Designing a Minibinder Against a Bacterial HPt Domain

A tyrosine lay in the middle of the site chosen on the target, a bacterial HPt domain-containing protein. Around it were helices bearing leucine, methionine and valine side chains, and a short polar loop. The starting binder was a helical protein of 93 residues. All structures and outcomes described here were computed, and none was measured in a laboratory.

Target sequence: MSDTLSVLDQNLAIQVVSGNKKLADDLLVMLIKELPEYTQDIQEELQNNNREELRKIIHKLHGGLRYVGAPALMDIVSRTDIELFELSDEQLKLNITRIYQEIDRLIKEEKYSKTQS

Starting binder sequence: MSRRRRRALSPEDEELNEALVELLAEQLEEIIEQISDPFERLFLKEVIKQARNFSNKLLLQILSVLIKGRASGASKSEVIYKILKVIQRDFQQ

Co-folded model of the target and the binder:
């Protein structure tokens, strides 16, 4: 499967900010600090069957991902954002499970990259 | 190549660059005052900081995105993302 997107793409992150590596790192750290709250908010609105509020949360997460190099998380978040109102309940839960998985992978990968620096 | 520096630095090109940088900074600062998203704000602040390093071609491309966005009623978030794409493409070249 050639669709195995990278968890973290440092070249992509740097391109977003015109070569400013310090800012690219700061934006990634800023996003990662927000991810636990996103997870909590997504779970709450999913349990409440509130697709309107869930869409707002997913859309905001999608927006933040534009500024970092996280292709794997971006892929599932962007597709979920676009398709939010067309997905069945079962399909939505599958997408959100994948979002949780990719969030966890990104947090772990960023932590690993810090220890390599 | 003893004449490169004298003729390569046209006063008109330098004056245009300064005007475009000032105009872009004014336009982006107005947007920054109207948005709350910290990623968008940090990105736009970096664009303002880097503007004096941008070519006149790139500055005109960014300003074109702003003008077209206003004319079409595009959201600020979409306009900012288009600016990001223009800069990203320029960096790749």
């Amino acid at each position: 499967m050639s669709d195995t997107l990278s968890v973290l793409d440092q070249n992509l992150a740097i391109q977003v900010v015109s070569g400013n590596k310090k800012l690219a790192d700061d934006l990634l750290v800023m996003l990662i600090k927000e991810l636990p709250e996103y997870t909590q908010d997504i779970q709450e609105e999913l349990q409440n069957n509130n697709r309107e509020e869930l869409r707002k949360i997913i859309h905001k997460l999608h927006g933040g991902l534009r500024y970092v190099g996280a292709p794997a998380l971006m892929d599932i978040v962007s597709r979920t954002d676009i398709e939010l109102f067309e997905l069945s309940d079962e399909q939505l839960k599958l997408n959100i499970t994948r979002i949780y998985q990719e969030i966890d992978r990104l947090i772990k990968e960023e932590k690993y990259s810090k220890t390599q620096s | 190549m003893s004449r490169r520096r004298r003729r390569a630095l046209s006063p008109e090109d330098e004056e245009l660059n300064e005007a475009l940088v000032e105009l872009l900074a004014e336009q982006l600062e107005e947007i920054i005052e109207q948005i709350s998203d910290p990623f968008e704000r940090l990105f736009l602040k970096e664009v303002i900081k880097q503007a004096r390093n941008f070519s006149n071609k790139l500055l005109l491309q960014i300003l074109s995105v702003l003008i077209k966005g206003r004319a079409s009623g595009a959201s600020k978030s979409e306009v900012i993302y288009k600016i990001l794409k223009v800069i990203q493409r320029d960096f790749q070249q």

At the outset, binder helix 2 placed P38, F39 and L42 against the target's hydrophobic patch around L27 and M30, while E46 hydrogen-bonded to target N20. Binder F39, E40, F43 and L84 surrounded the target tyrosine, Y67. Helix 4 ran from Y81, against target R66, to F91 and Q92, near target Q15. Each step mutated the template, meaning the best design so far, and was compared with it.

Step 1. With F91Y in place, predicted binding was stronger than for the template. The tyrosine on helix 4 lay against target Q15, S18 and G19, as the phenylalanine had, and its hydroxyl may have suited these polar surroundings. Elsewhere, binder Q50 gained a hydrogen bond to the backbone of target V17, Q92 began to pack against Q15, and F39 lost touch with G64. F91Y entered the template.

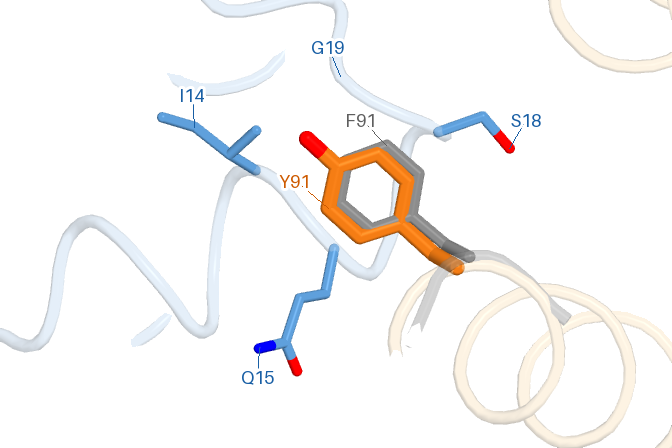
F91Y beside target I14, Q15, S18 and G19, with the old side chain gray, the new one orange and target residues blue. Only one of the repeated predictions is pictured each time, with dashes for its possible hydrogen bonds; the text goes by what most predictions agree on, which may be fewer bonds.

Step 2. E40Q was expected to weaken binding greatly. Both glutamate and glutamine at this helix 2 position rested against target Y67, so the contacts did not explain the loss. The two are nearly the same size, which suggested that the negative charge mattered. E40 was retained.

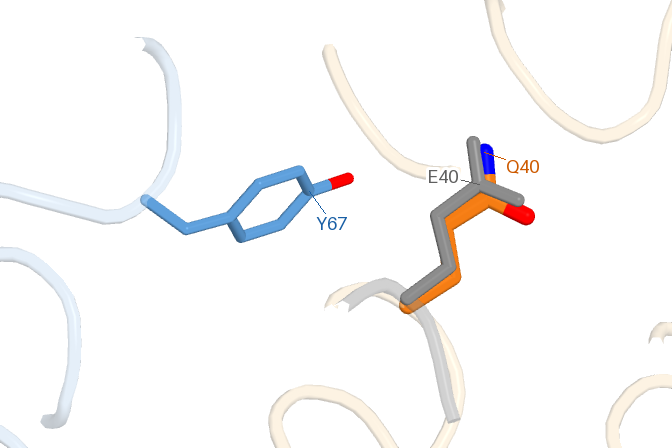
E40Q beside target Y67.

Step 3. The Q88V variant had a higher predicted affinity than the template. Glutamine on helix 4 had hydrogen-bonded to target Q15, whereas valine packed against both Q15 and V16. The Q50 hydrogen bond and Q92 packing gained in step 1 disappeared. A snug nonpolar contact was apparently worth more than these interactions, perhaps because exposed hydrogen bonds must compete with water. Q88V was carried forward.

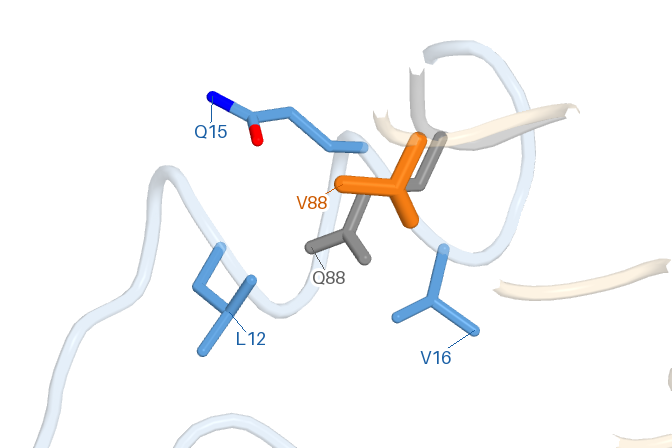
Q88V near target L12, Q15 and V16.

Step 4. Y81A severely undermined the modelled interaction. The tyrosine on helix 4 had lain against target R66, and without it no reliable complex was predicted. An aromatic ring offers an arginine a broad surface that a methyl group cannot, which may account for the loss. Y81 stayed.

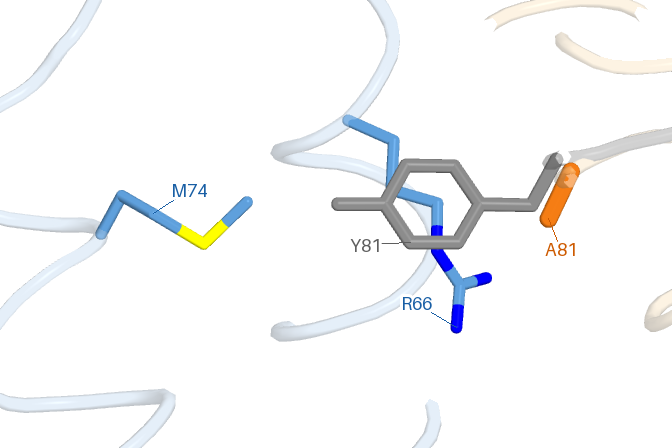
Y81A near target R66 and M74.

Step 5. With Q92R in place, predicted binding was far weaker, and the binder could not be positioned with confidence. Q92, near the end of helix 4, had hydrogen-bonded to target Q15. Arginine is longer and charged but can also donate hydrogen bonds, so the cause was unclear. The mutation was discarded.

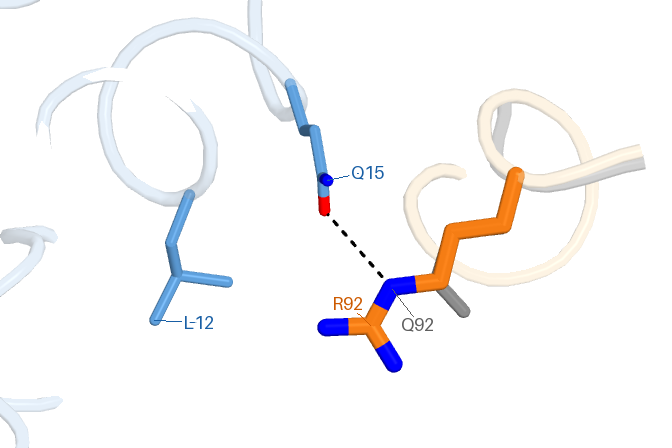
Q92R near target L12 and Q15.

Step 6. Q50H+S77N+Q92A was expected to weaken binding sharply. In the template, Q50 on helix 2 touched target S18, S77 on helix 4 grazed R66, and Q92 hydrogen-bonded to Q15. Alanine could not preserve that bond, but with three mutations and no dependable structure, the loss could not be assigned to any one. None was kept.

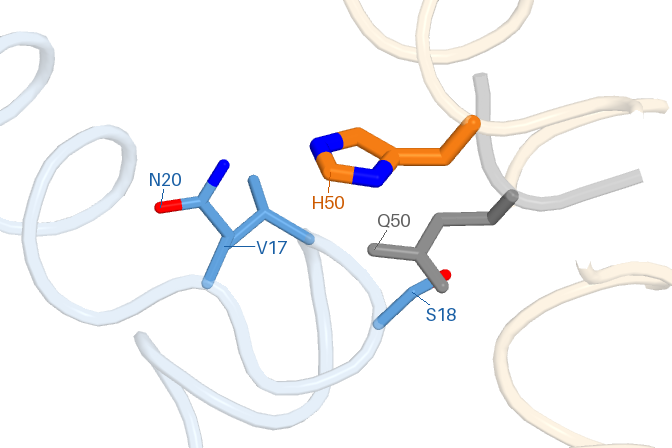
Q50H near target V17, S18 and N20.

Step 7. The L42I+S77E+L84V variant had a higher predicted affinity. On helix 2, I42 kept the leucine's contacts with target L27 and M30 and also reached L23. On helix 4, E77 hydrogen-bonded to target H59, where serine had only grazed R66, and the smaller V84 still met V16 and Y67. New packing also appeared between binder F54 and target S18, I80 and Y67, and V88 and L12. A closer overall fit and the new hydrogen bond were both plausible causes, although no mutation was tested alone. All three joined the template.

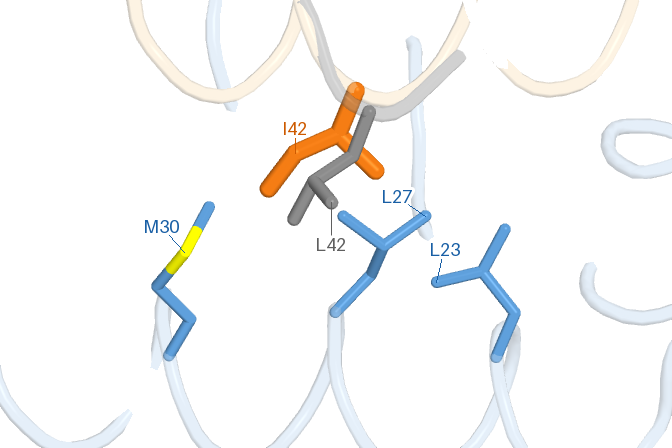
L42I beside target L23, L27 and M30.

Step 8. Owing to I42Y+E46Q+Y81D, the modelled interaction was badly undermined, and no trustworthy arrangement emerged. Tyrosine may have been too bulky for the space I42 filled among target L23, L27 and M30. Glutamine removed the charge from E46, the partner of target N20, and aspartate removed the ring that had lain against R66. Any of these could have been responsible, and the template stood.

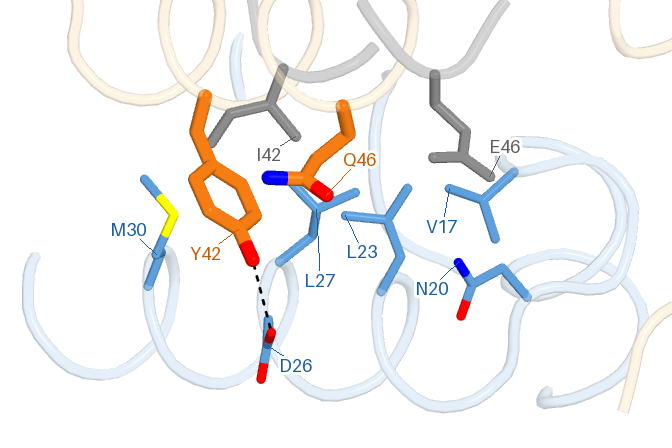
I42Y and E46Q near target V17, N20, L23, D26, L27 and M30.

Step 9. With I42R+Q50H+V84A in place, predicted binding was far weaker, again without a reliable structure. Arginine brought a charge to the position facing the hydrophobic L23, L27 and M30 of the target. Histidine replaced the glutamine touching S18, and alanine offered less surface to V16 and Y67. The effects could not be separated, and all three mutations were dropped.

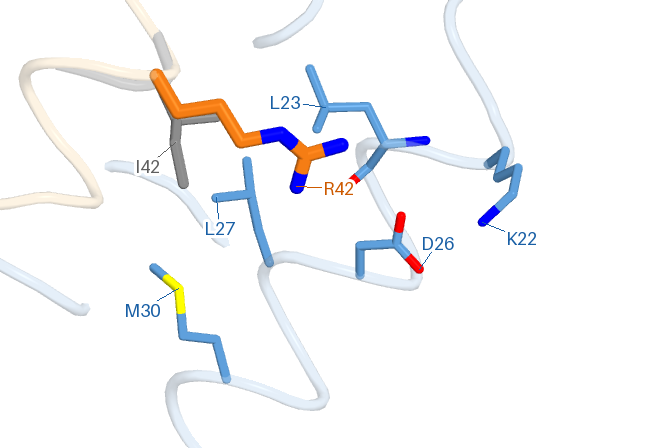
I42R, laid onto the earlier design's pose, near target K22, L23, D26, L27 and M30.

Step 10. I87V was expected to weaken binding. Both residues at this helix 4 position only brushed target Q15, V16 and S18, and binder Q50 even gained a hydrogen bond to the S18 backbone. The contacts thus gave no clear explanation, though the extra carbon of isoleucine may have supported neighbouring side chains. I87 was retained.

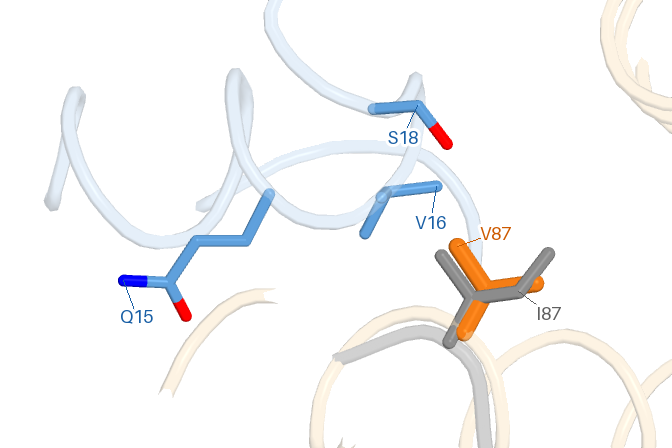
I87V near target Q15, V16 and S18.

Step 11. The Q92R variant, made this time on the newer template, had a similar predicted affinity. Arginine hydrogen-bonded to target Q15 just as glutamine had. The contrast with step 5 suggested that the mutations from step 7 had made the interface more tolerant, and showed that a mutation's predicted effect could depend on its background. With nothing gained, Q92 stayed.

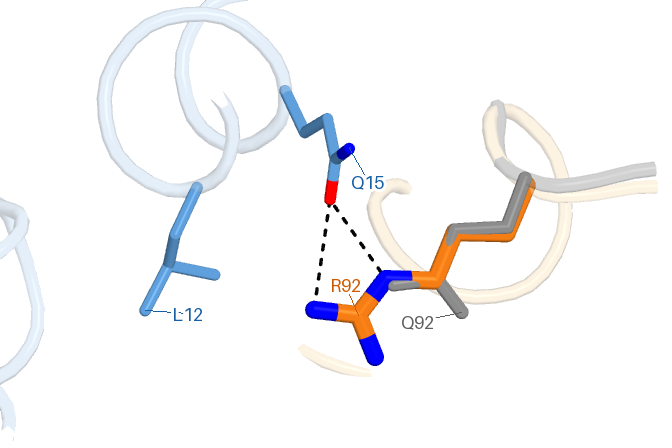
Q92R near target L12 and Q15.

Step 12. V86I left the modelled interaction essentially undisturbed. Neither residue at this helix 4 position made lasting contact with the target, so the added carbon presumably had little to act on. The mutation was not adopted.

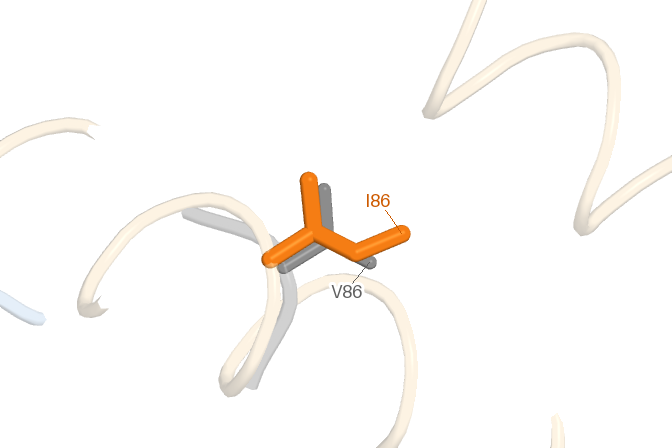
V86I, with no target residue close enough to be drawn.

Step 13. With E18K+I80S+Y81A in place, predicted binding was far weaker. Binder position 18, on helix 1, stayed clear of the target with either charge. Serine at 80 scarcely reached target Y67, against which isoleucine had packed, while alanine at 81 still touched R66 despite lacking a ring. Thinner packing along helix 4 was the likeliest cause, consistent with step 4, although the charge reversal could not be excluded. The template was unchanged.

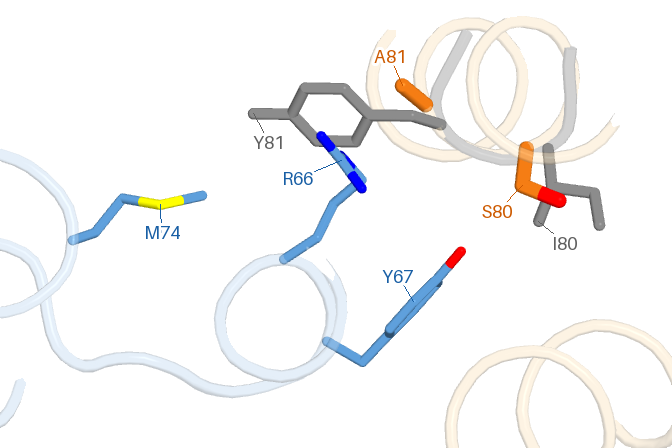
Y81A and I80S near target R66, Y67 and M74.

Step 14. F54I was expected to weaken binding greatly, and no confident placement was found. F54, in a binder loop, had rested against target S18. That contact seemed modest for so large an effect, so the ring may also have helped to hold the binder's own structure in shape. F54 was kept.

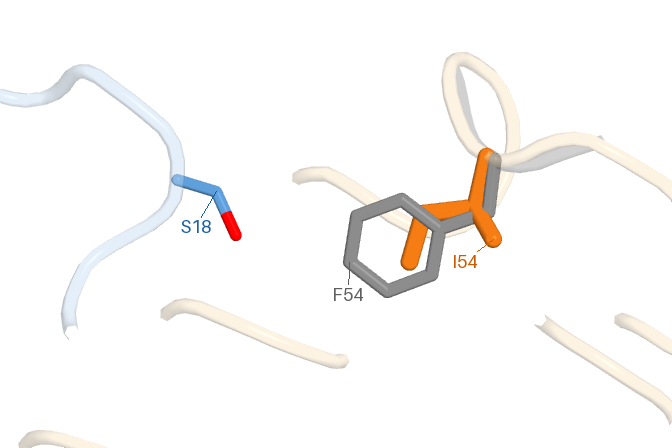
F54I, laid onto the earlier design's pose, near target S18.

Step 15. The D13E variant had about the same predicted affinity as the template. The mutation lengthened a helix 1 side chain while preserving its charge, and neither form steadily touched the target. It was not carried forward.

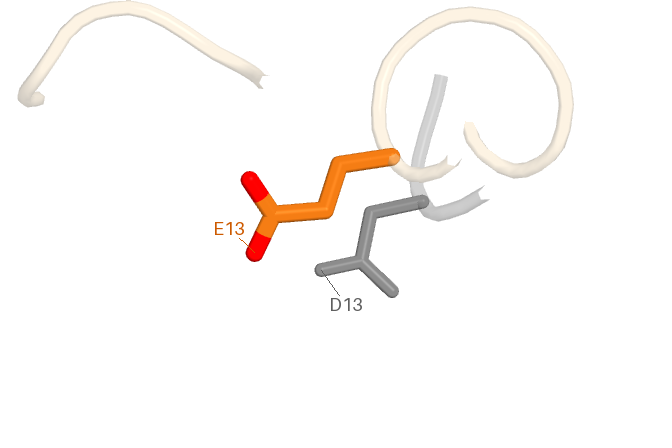
D13E, with no target residue close enough to be drawn.

Step 16. Owing to E46V+F54I+Y81F, the modelled interaction was severely undermined, leaving no dependable structure. Valine could not reproduce the hydrogen bond from E46 to target N20, isoleucine replaced the ring beside S18, and phenylalanine lacked the hydroxyl of the tyrosine against R66. Since F54I alone had caused a large loss, the result said little about the other two. All were rejected.

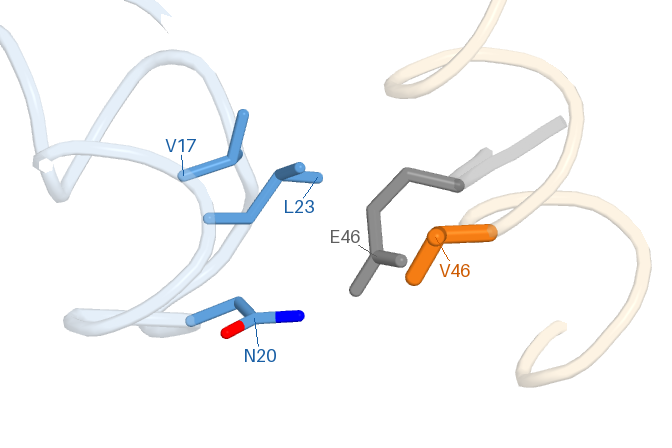
E46V, laid onto the earlier design's pose, near target V17, N20 and L23.

Step 17. With I80V in place, predicted binding was about the same. Valine on helix 4 still packed against target Y67, unlike the serine of step 13, suggesting that a slightly smaller branched hydrophobe sufficed. I80 remained.

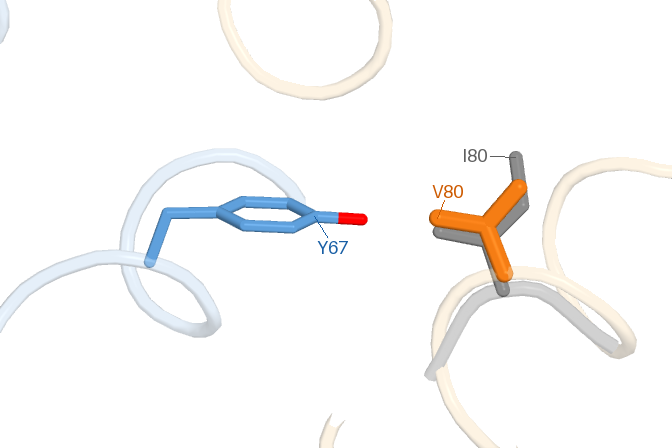
I80V beside target Y67.

The best design was therefore the template from step 7, carrying L42I+S77E+L84V+Q88V+F91Y. It was predicted to bind far better than the starting design, with a confidently modelled interface.

Final binder sequence: MSRRRRRALSPEDEELNEALVELLAEQLEEIIEQISDPFERIFLKEVIKQARNFSNKLLLQILSVLIKGRASGASKEEVIYKIVKVIVRDYQQ

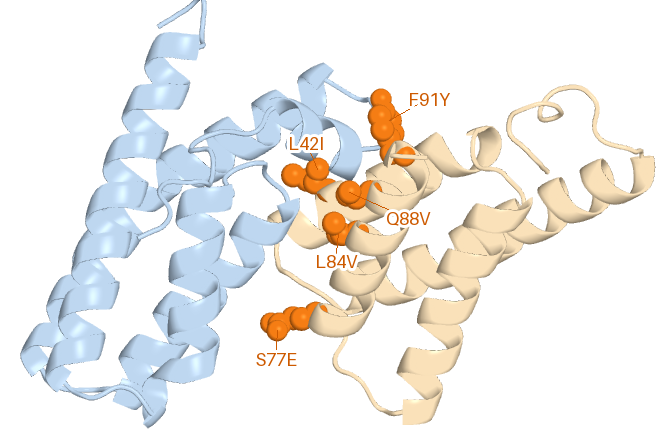
The final complex, with the target pale blue, the binder pale orange and side chains that differ from the start shown as orange spheres.

For this target, the predictions favored nonpolar packing across two neighbouring surfaces. Binder F39 and I42 covered the patch around target L27 and M30, while F43, I80 and V84 gathered around Y67, and V88 met L12, Q15 and V16. Compact, branched hydrophobes suited positions 42, 80, 84 and 88, with isoleucine preferred to valine at 87. F39 and F43 were never varied, so their importance was inferred from contacts alone.

Around this centre, the predictions favored aromatic rings: Y81 against target R66, F54 against S18, and Y91 along Q15, S18 and G19. They also favored glutamate at 40, beside Y67. Hydrogen bonds from E46 to target N20, E77 to H59 and Q92 to Q15 completed the interface, although the two glutamates were never tested singly.

The clearest changes to avoid were removing the ring at 54 or 81, replacing E40 with its neutral amide and shortening I87. Bulky or charged residues at 42, serine at 80 and alanine at 84 were also suspect, but appeared only in combinations. Arginine at 92 was at best neutral, and conservative mutations away from the interface brought no predicted gain.